Client: The target is a transducer protein from Bacteroidaceae, with this sequence: MAQNMMTMNRDDLLELKKRMENALDNDLLEDESFDINEFEEEVCTMEQDLEDYLPAARSSERKLITNILQLIAKVKDEYEFFDAAAERRALFPNGEDDY

The starting antibody Fv is: VH: QVQLVQSGAEVKKPGASVKVSCKASGYDFTKRYTHWVRQAPGQGLEYMGWIRGSSGNTNYAQKFQGRVTMTRDTSISTVYMEVRRLRSDDTAVYYCATRLIRSQVWGQGTLVTVSS VL: DIVMTQSPSSLSASVGDRVTITCRASQNISIWLHWYQHEPGKAPKLLIYAADDLAGGVTSRFSGSGSGTDFTLTISTLQPEDFATYYCLQSKYFPATFGGGTKVDIK

Folding the sequences together gives this model.
Amino acid sequence: MAQNMMTMNRDDLLELKKRMENALDNDLLEDESFDINEFEEEVCTMEQDLEDYLPAARSSERKLITNILQLIAKVKDEYEFFDAAAERRALFPNGEDDY
Amino acid sequence: QVQLVQSGAEVKKPGASVKVSCKASGYDFTKRYTHWVRQAPGQGLEYMGWIRGSSGNTNYAQKFQGRVTMTRDTSISTVYMEVRRLRSDDTAVYYCATRLIRSQVWGQGTLVTVSS
Amino acid sequence: DIVMTQSPSSLSASVGDRVTITCRASQNISIWLHWYQHEPGKAPKLLIYAADDLAGGVTSRFSGSGSGTDFTLTISTLQPEDFATYYCLQSKYFPATFGGGTKVDIK
Repeated sequence: MAQNMMTMNRDDLLELKKRMENALDNDLLEDESFDINEFEEEVCTMEQDLEDYLPAARSSERKLITNILQLIAKVKDEYEFFDAAAERRALFPNGEDDY
Repeated sequence: QVQLVQSGAEVKKPGASVKVSCKASGYDFTKRYTHWVRQAPGQGLEYMGWIRGSSGNTNYAQKFQGRVTMTRDTSISTVYMEVRRLRSDDTAVYYCATRLIRSQVWGQGTLVTVSS
Repeated sequence: DIVMTQSPSSLSASVGDRVTITCRASQNISIWLHWYQHEPGKAPKLLIYAADDLAGGVTSRFSGSGSGTDFTLTISTLQPEDFATYYCLQSKYFPATFGGGTKVDIK
């Protein structure tokens, strides 16, 4: 998975995009082994990593990152990240717009 | 086949309580949220709140806080919604609903009539 | 709670007409505005997800647009089966809130 403060390479970003597209095209909740809580934490971590990297991104990377962030927003809505967001706010009280 | 089947219509007096059931089949309701929406006669749709099937955690619109309780029984894949201290303006069709990817499943609706 | 102001509250139109319905949110809700069709005696039906995404199985005569506070549902060529009440719903802020509805009648 793409990581941290230096750079994310394009292959990592394309793989992340494919993962988010797959989650929007397939109902992952139908898989018996699927852990929604683990998924919620993973998606929120990916979102934060992308947001942290964005200021250092090249212009072509910015377009791809923005597209991925839009996909993430739809994934969070489709999978109804209500409890994970509320629980994270209680542990990290700087969250907004979560109830 | 994914389906939500609700309990039948009810007639209640003001001050009573009503408990509507919503039975899920064809999917694992414990991995999802169930939402409740109502419509009073001649009025628009009104969102009431949600319950998470796995945890039983709930969130109610402020208008219903203190009068509405949602629960579930995972052994029979059923969600319940109870309204207490009924008033005549609680007369409505009550719907349960769940979201699937790019679609939604709704119960058939339950008419609750509150009349003296 | 977010107030959704939906207009018009009712309209009469002929088969074949283009129909436009609007919703305005009391604050910025980004794209998180959905459109529902509701026929008497049936459960509501999702038409448009997230401002402009057509829901599965919905005819392409329906389209949505907008972001932020102003949103529009368009029926390009009204058909007899389109007589219903249409609702917008915002889902960005809890609780989700519906607009007041638009009843579409045939003239």

Consultant: All structures and outcomes here are computed rather than measured, with each verdict resting on how a predicted interface is rated.

Client: Numbering sequentially along each chain, what happens with heavy-chain Arg99His + light-chain Ser91Ala?

Consultant: Arg99 forms salt bridges with the target's Asp77 and Glu78 and packs against Glu80, while Ser91 only grazes Asp77. The modelled interface deteriorates sharply, leaving no reliable pose. Histidine, shorter and mostly neutral, probably suits this acidic patch poorly, though neither mutation is tested alone. The starting design remains the current lead.

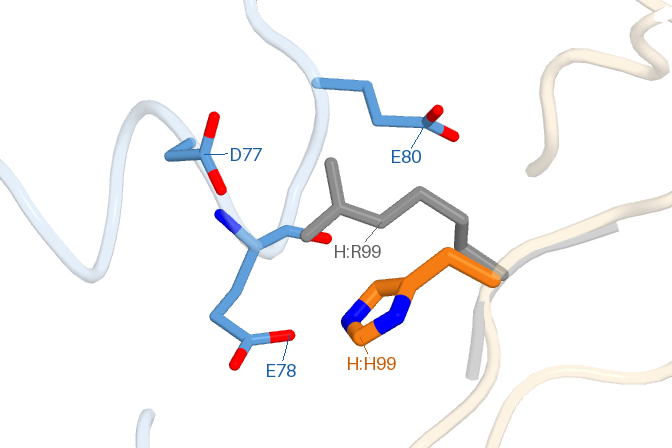
Heavy-chain Arg99His is overlaid on the earlier pose near target Asp77, Glu78 and Glu80, with the old side chain gray, the new orange and target residues blue. Only one of the repeated predictions is pictured each time, with dashes for its possible hydrogen bonds; the discussion ignores those that don't recur across predictions.

Client: What about light-chain Trp32Arg?

Consultant: Trp32, in CDR-L1, rests against the target's Ala73, Lys74 and Asp77. The modelled interface improves greatly, making this the current lead. Arginine forms a salt bridge with Asp77 and a hydrogen bond to the Phe81 backbone. The pose also shifts, bringing light-chain Ile31 onto Ala73 and Lys74, so the gain may owe as much to repositioning as to charge.

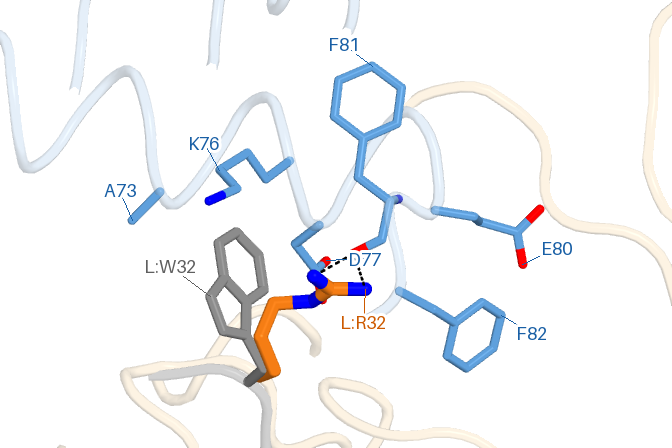
Light-chain Trp32Arg is shown near target Asp77 and Phe81, with the old binder overlaid on the new pose.

Client: And heavy-chain Asn57Phe + Thr58Ser?

Consultant: In CDR-H2, Asn57 leans on the target's Leu91 and Thr58 brushes Ala90. The modelled interface is essentially unchanged, so neither mutation is kept. The replacements touch the same residues, suggesting that an aromatic ring adds little here.

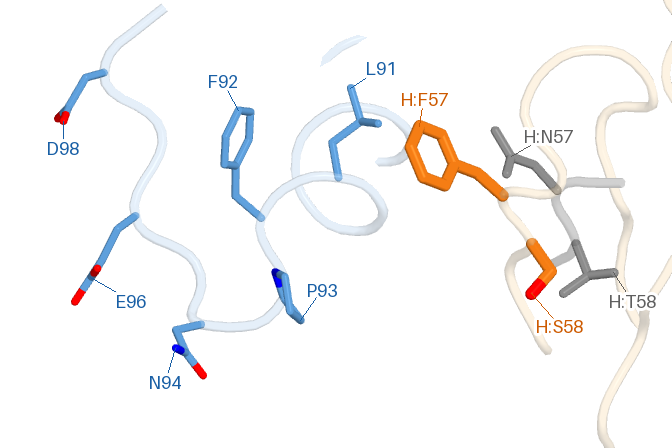
Heavy-chain Asn57Phe + Thr58Ser is shown near target Leu91, Phe92 and Pro93.

Client: How does heavy-chain Leu100Met fare?

Consultant: Leu100, in CDR-H3, makes only glancing contact with the target's Glu78. The modelled interface improves, and Met100 joins the current lead. Methionine's contact is just as faint, so the contacts do not explain the gain.

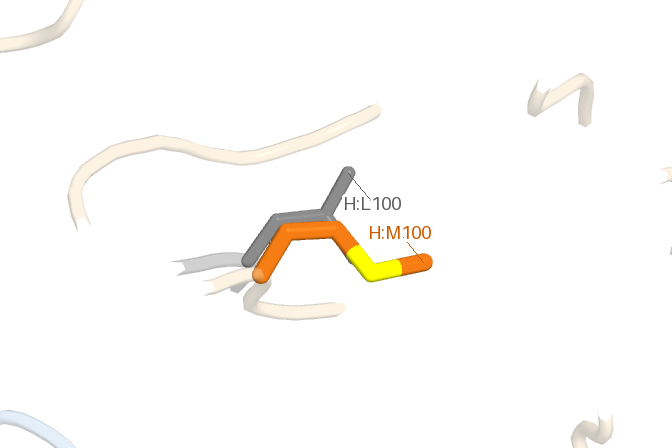
Heavy-chain Leu100Met is shown, with no target residue close enough to draw.

Client: What does heavy-chain Lys31Arg do?

Consultant: Lys31, in CDR-H1, hydrogen-bonds to the backbone of the target's Leu29. The modelled interface holds level, and lysine stays. Arginine also reaches the backbones of Asp31 and Phe34, but such bonds may gain little over bonds to water.

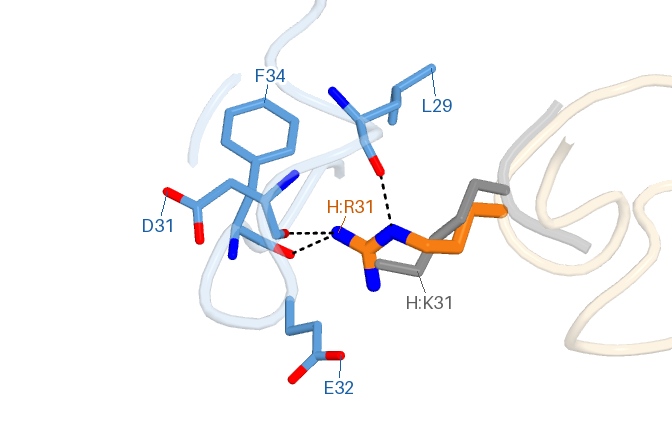
Heavy-chain Lys31Arg is shown near target Leu29, Asp31 and Phe34.

Client: What about light-chain Asp53Leu?

Consultant: Asp53, in CDR-L2, packs against the target's Lys74 and forms a salt bridge with it. The modelled interface shows no real change, and aspartate stays. Leucine keeps the packing without the bridge, perhaps tolerable because light-chain Asp52 also pairs with Lys74.

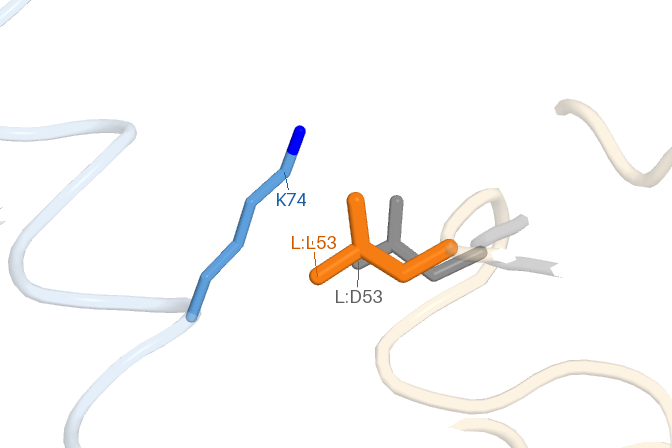
Light-chain Asp53Leu is shown beside target Lys74.

Client: And heavy-chain Ile101Arg?

Consultant: Ile101 lies against the target's Asn26, Asp27 and Glu78. The modelled interface is about the same, so the current lead stands. Arginine hydrogen-bonds to the Leu24 and Asp25 backbones, but heavy-chain Arg102 loses its salt bridge to Asp25, and these effects may cancel.

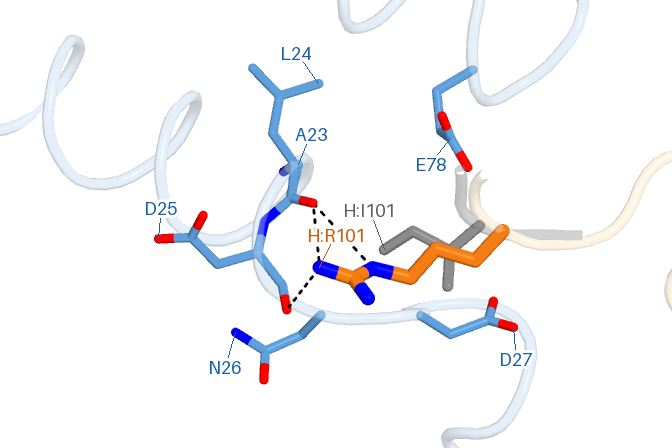
Heavy-chain Ile101Arg is shown near target Leu24, Asp25, Asn26 and Asp27.

Client: What comes of light-chain Asp52Glu + Tyr93Gln?

Consultant: Asp52 pairs with the target's Lys74, and Tyr93, in CDR-L3, packs against Asp83. The modelled interface stays much as it is, and neither mutation carries forward. Glutamate preserves the salt bridge, while glutamine only skims Asp83, suggesting that the ring's packing matters little.

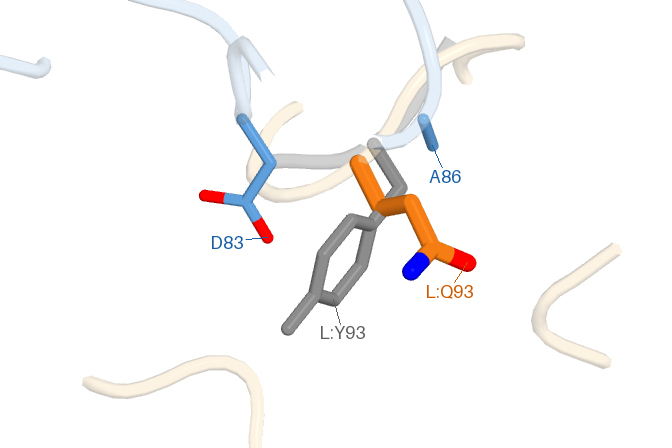
Light-chain Tyr93Gln is shown near target Asp83 and Ala86.

Client: How about light-chain Ser91Gly?

Consultant: Ser91 lightly touches the target's Asp77 and Phe82. The modelled interface is effectively unaltered, and serine stays. Glycine retains only the faint Phe82 contact. This side chain seems dispensable, which points toward heavy-chain Arg99His as the likelier problem in the first trial, although that involved a different design.

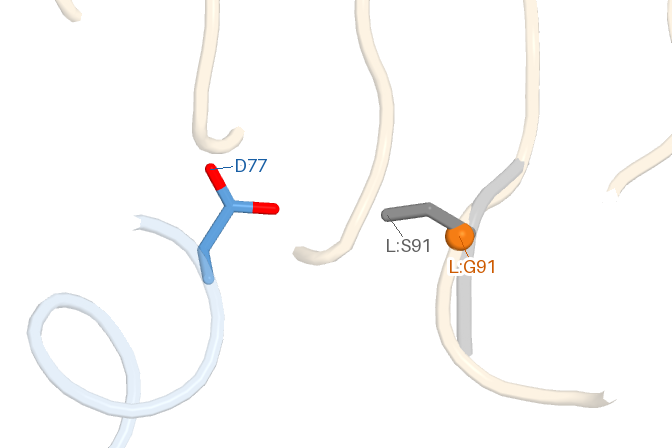
Light-chain Ser91Gly is shown near target Asp77.

Client: What happens with light-chain Asp52Thr?

Consultant: Asp52 has that salt bridge to the target's Lys74. The modelled interface holds steady, and the mutation is set aside. Threonine makes no lasting target contact, so either light-chain aspartate, 52 or 53, may suffice for Lys74.

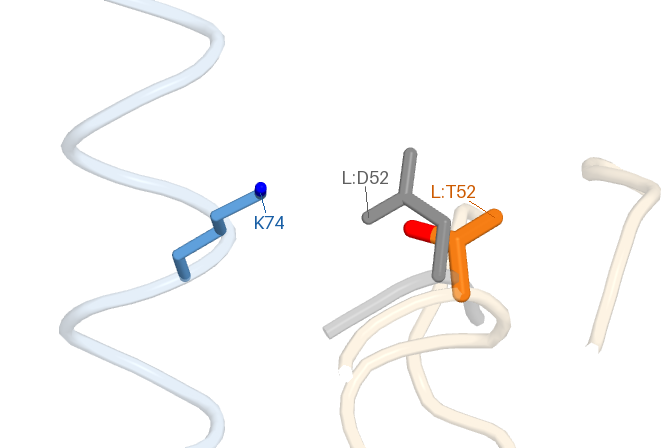
Light-chain Asp52Thr is shown near target Lys74.

Client: And light-chain Ile31Phe?

Consultant: Ile31 packs against the target's Ala73 and Lys74. The modelled interface deteriorates severely, so isoleucine stays. Phenylalanine touches Gln70 and Ala73 but no longer Lys74. Its larger, flat ring probably fits this stretch of helix less well than a compact, branched side chain.

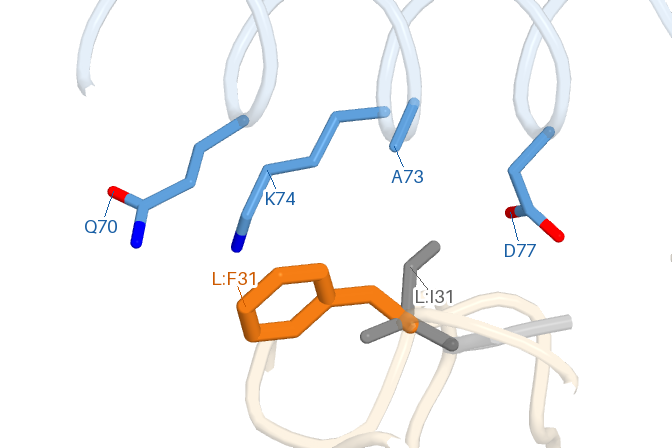
Light-chain Ile31Phe is shown near target Gln70, Ala73 and Lys74.

Client: What about heavy-chain Tyr33Phe + light-chain Asp53Glu?

Consultant: Tyr33 rests on the target's Glu80 and Phe82, while Asp53 pairs with Lys74. There is no appreciable change in the modelled interface, and neither mutation is kept. Phenylalanine retains only the Glu80 packing, and glutamate preserves the salt bridge. The tyrosine hydroxyl appears unnecessary in this design.

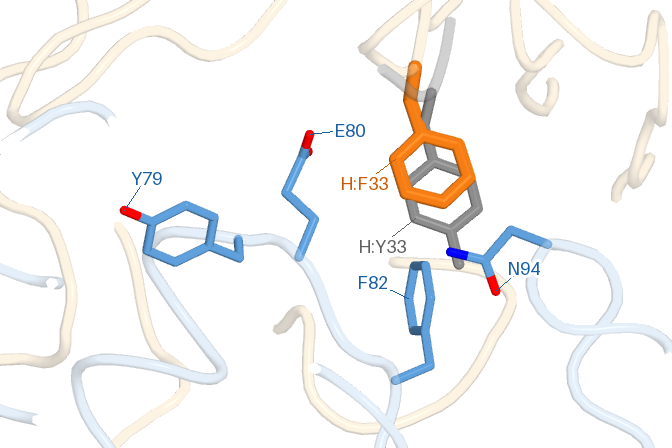
Heavy-chain Tyr33Phe is shown near target Glu80 and Phe82.

Client: How does heavy-chain Asn57Lys + light-chain Arg32Tyr fare?

Consultant: Asn57 has no consistent target contact in the current lead. Arg32 forms a salt bridge with the target's Asp77 and hydrogen-bonds to the Phe81 backbone. The modelled interface improves, and both mutations enter the current lead.

Lys57 packs against the target's Glu87 and Leu91. Tyr32 hydrogen-bonds to the Ala73 backbone and packs against Ala73, Asp77 and Phe82, while heavy-chain Tyr33 gains contact with Asp83 and Ala84. Broader packing may outweigh the lost salt bridge, but neither mutation can be credited alone.

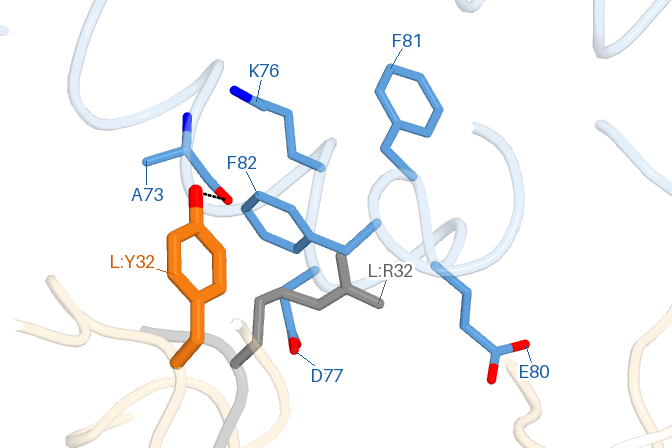
Light-chain Arg32Tyr is shown near target Ala73, Asp77 and Phe82.

Client: What does heavy-chain Lys31Arg do in this setting?

Consultant: Lys31 still hydrogen-bonds to the backbone of the target's Leu29. Again the modelled interface holds level, and lysine stays. Arginine adds backbone bonds to Asp31 and Phe34 and packs against Leu29, yet either basic residue seems adequate here.

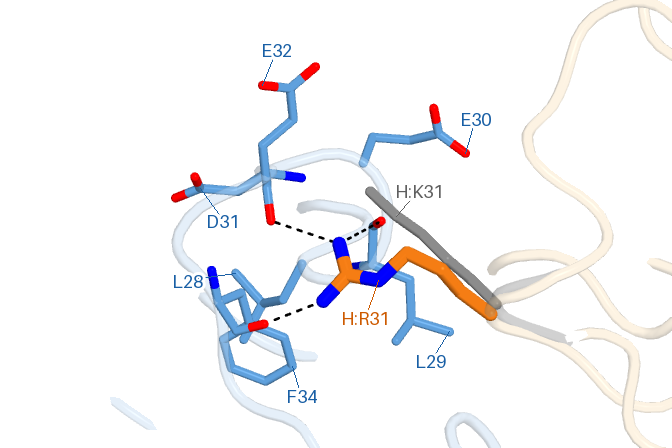
Heavy-chain Lys31Arg is shown near target Leu29, Asp31 and Phe34.

Client: And heavy-chain Arg102Lys?

Consultant: Arg102 forms a salt bridge with the target's Asp25, and its backbone hydrogen-bonds to Glu78. The modelled interface is practically unchanged, so arginine stays. Lysine preserves both interactions, probably because they need only a positive charge and the same backbone.

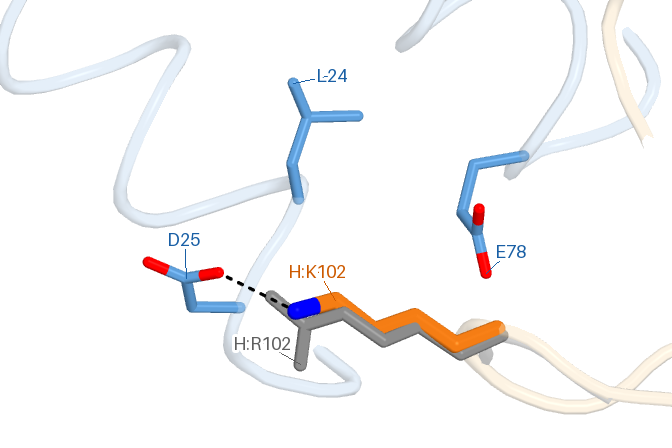
Heavy-chain Arg102Lys is shown near target Leu24, Asp25 and Glu78.

Client: Which design is best overall?

Consultant: The current lead, carrying heavy-chain Asn57Lys + Leu100Met and light-chain Trp32Tyr, the last reached by way of arginine. Its modelled interface is confidently predicted and greatly improved over the start.

Its sequence is: VH: QVQLVQSGAEVKKPGASVKVSCKASGYDFTKRYTHWVRQAPGQGLEYMGWIRGSSGKTNYAQKFQGRVTMTRDTSISTVYMEVRRLRSDDTAVYYCATRMIRSQVWGQGTLVTVSS VL: DIVMTQSPSSLSASVGDRVTITCRASQNISIYLHWYQHEPGKAPKLLIYAADDLAGGVTSRFSGSGSGTDFTLTISTLQPEDFATYYCLQSKYFPATFGGGTKVDIK

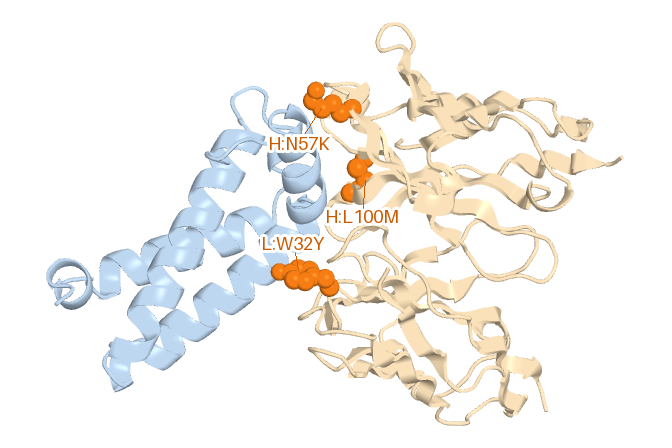
The whole final complex shows the target in pale blue, the binder in pale orange and side chains differing from the start as orange spheres.

Client: What does this target want from a binder?

Consultant: The predictions favor basic heavy-chain residues facing its acidic surface: Arg99 at Asp77 and Glu78, arginine or lysine at 102 for Asp25, and the untested Arg32 at Asp27 and Glu30 and Arg52 at Glu87. Heavy-chain Tyr33 and Trp50 add aromatic packing around the target's Asp83 and Glu87. Methionine is favored at heavy-chain 100, for unclear reasons.

On the light chain, they favor compact Ile31 against the target's Ala73 and Lys74. At 32, they favor a side chain that packs on Asp77 and hydrogen-bonds to the target's backbone: arginine, or tyrosine when accompanied by heavy-chain Lys57. The light-chain acids at 52 and 53 can each be replaced, though removing both is untested.

The predictions argue against phenylalanine at light-chain 31, the original tryptophan at light-chain 32 and, probably, histidine at heavy-chain 99. Extra hydrogen bonds from arginine at heavy-chain 31 or 101 bring no predicted benefit.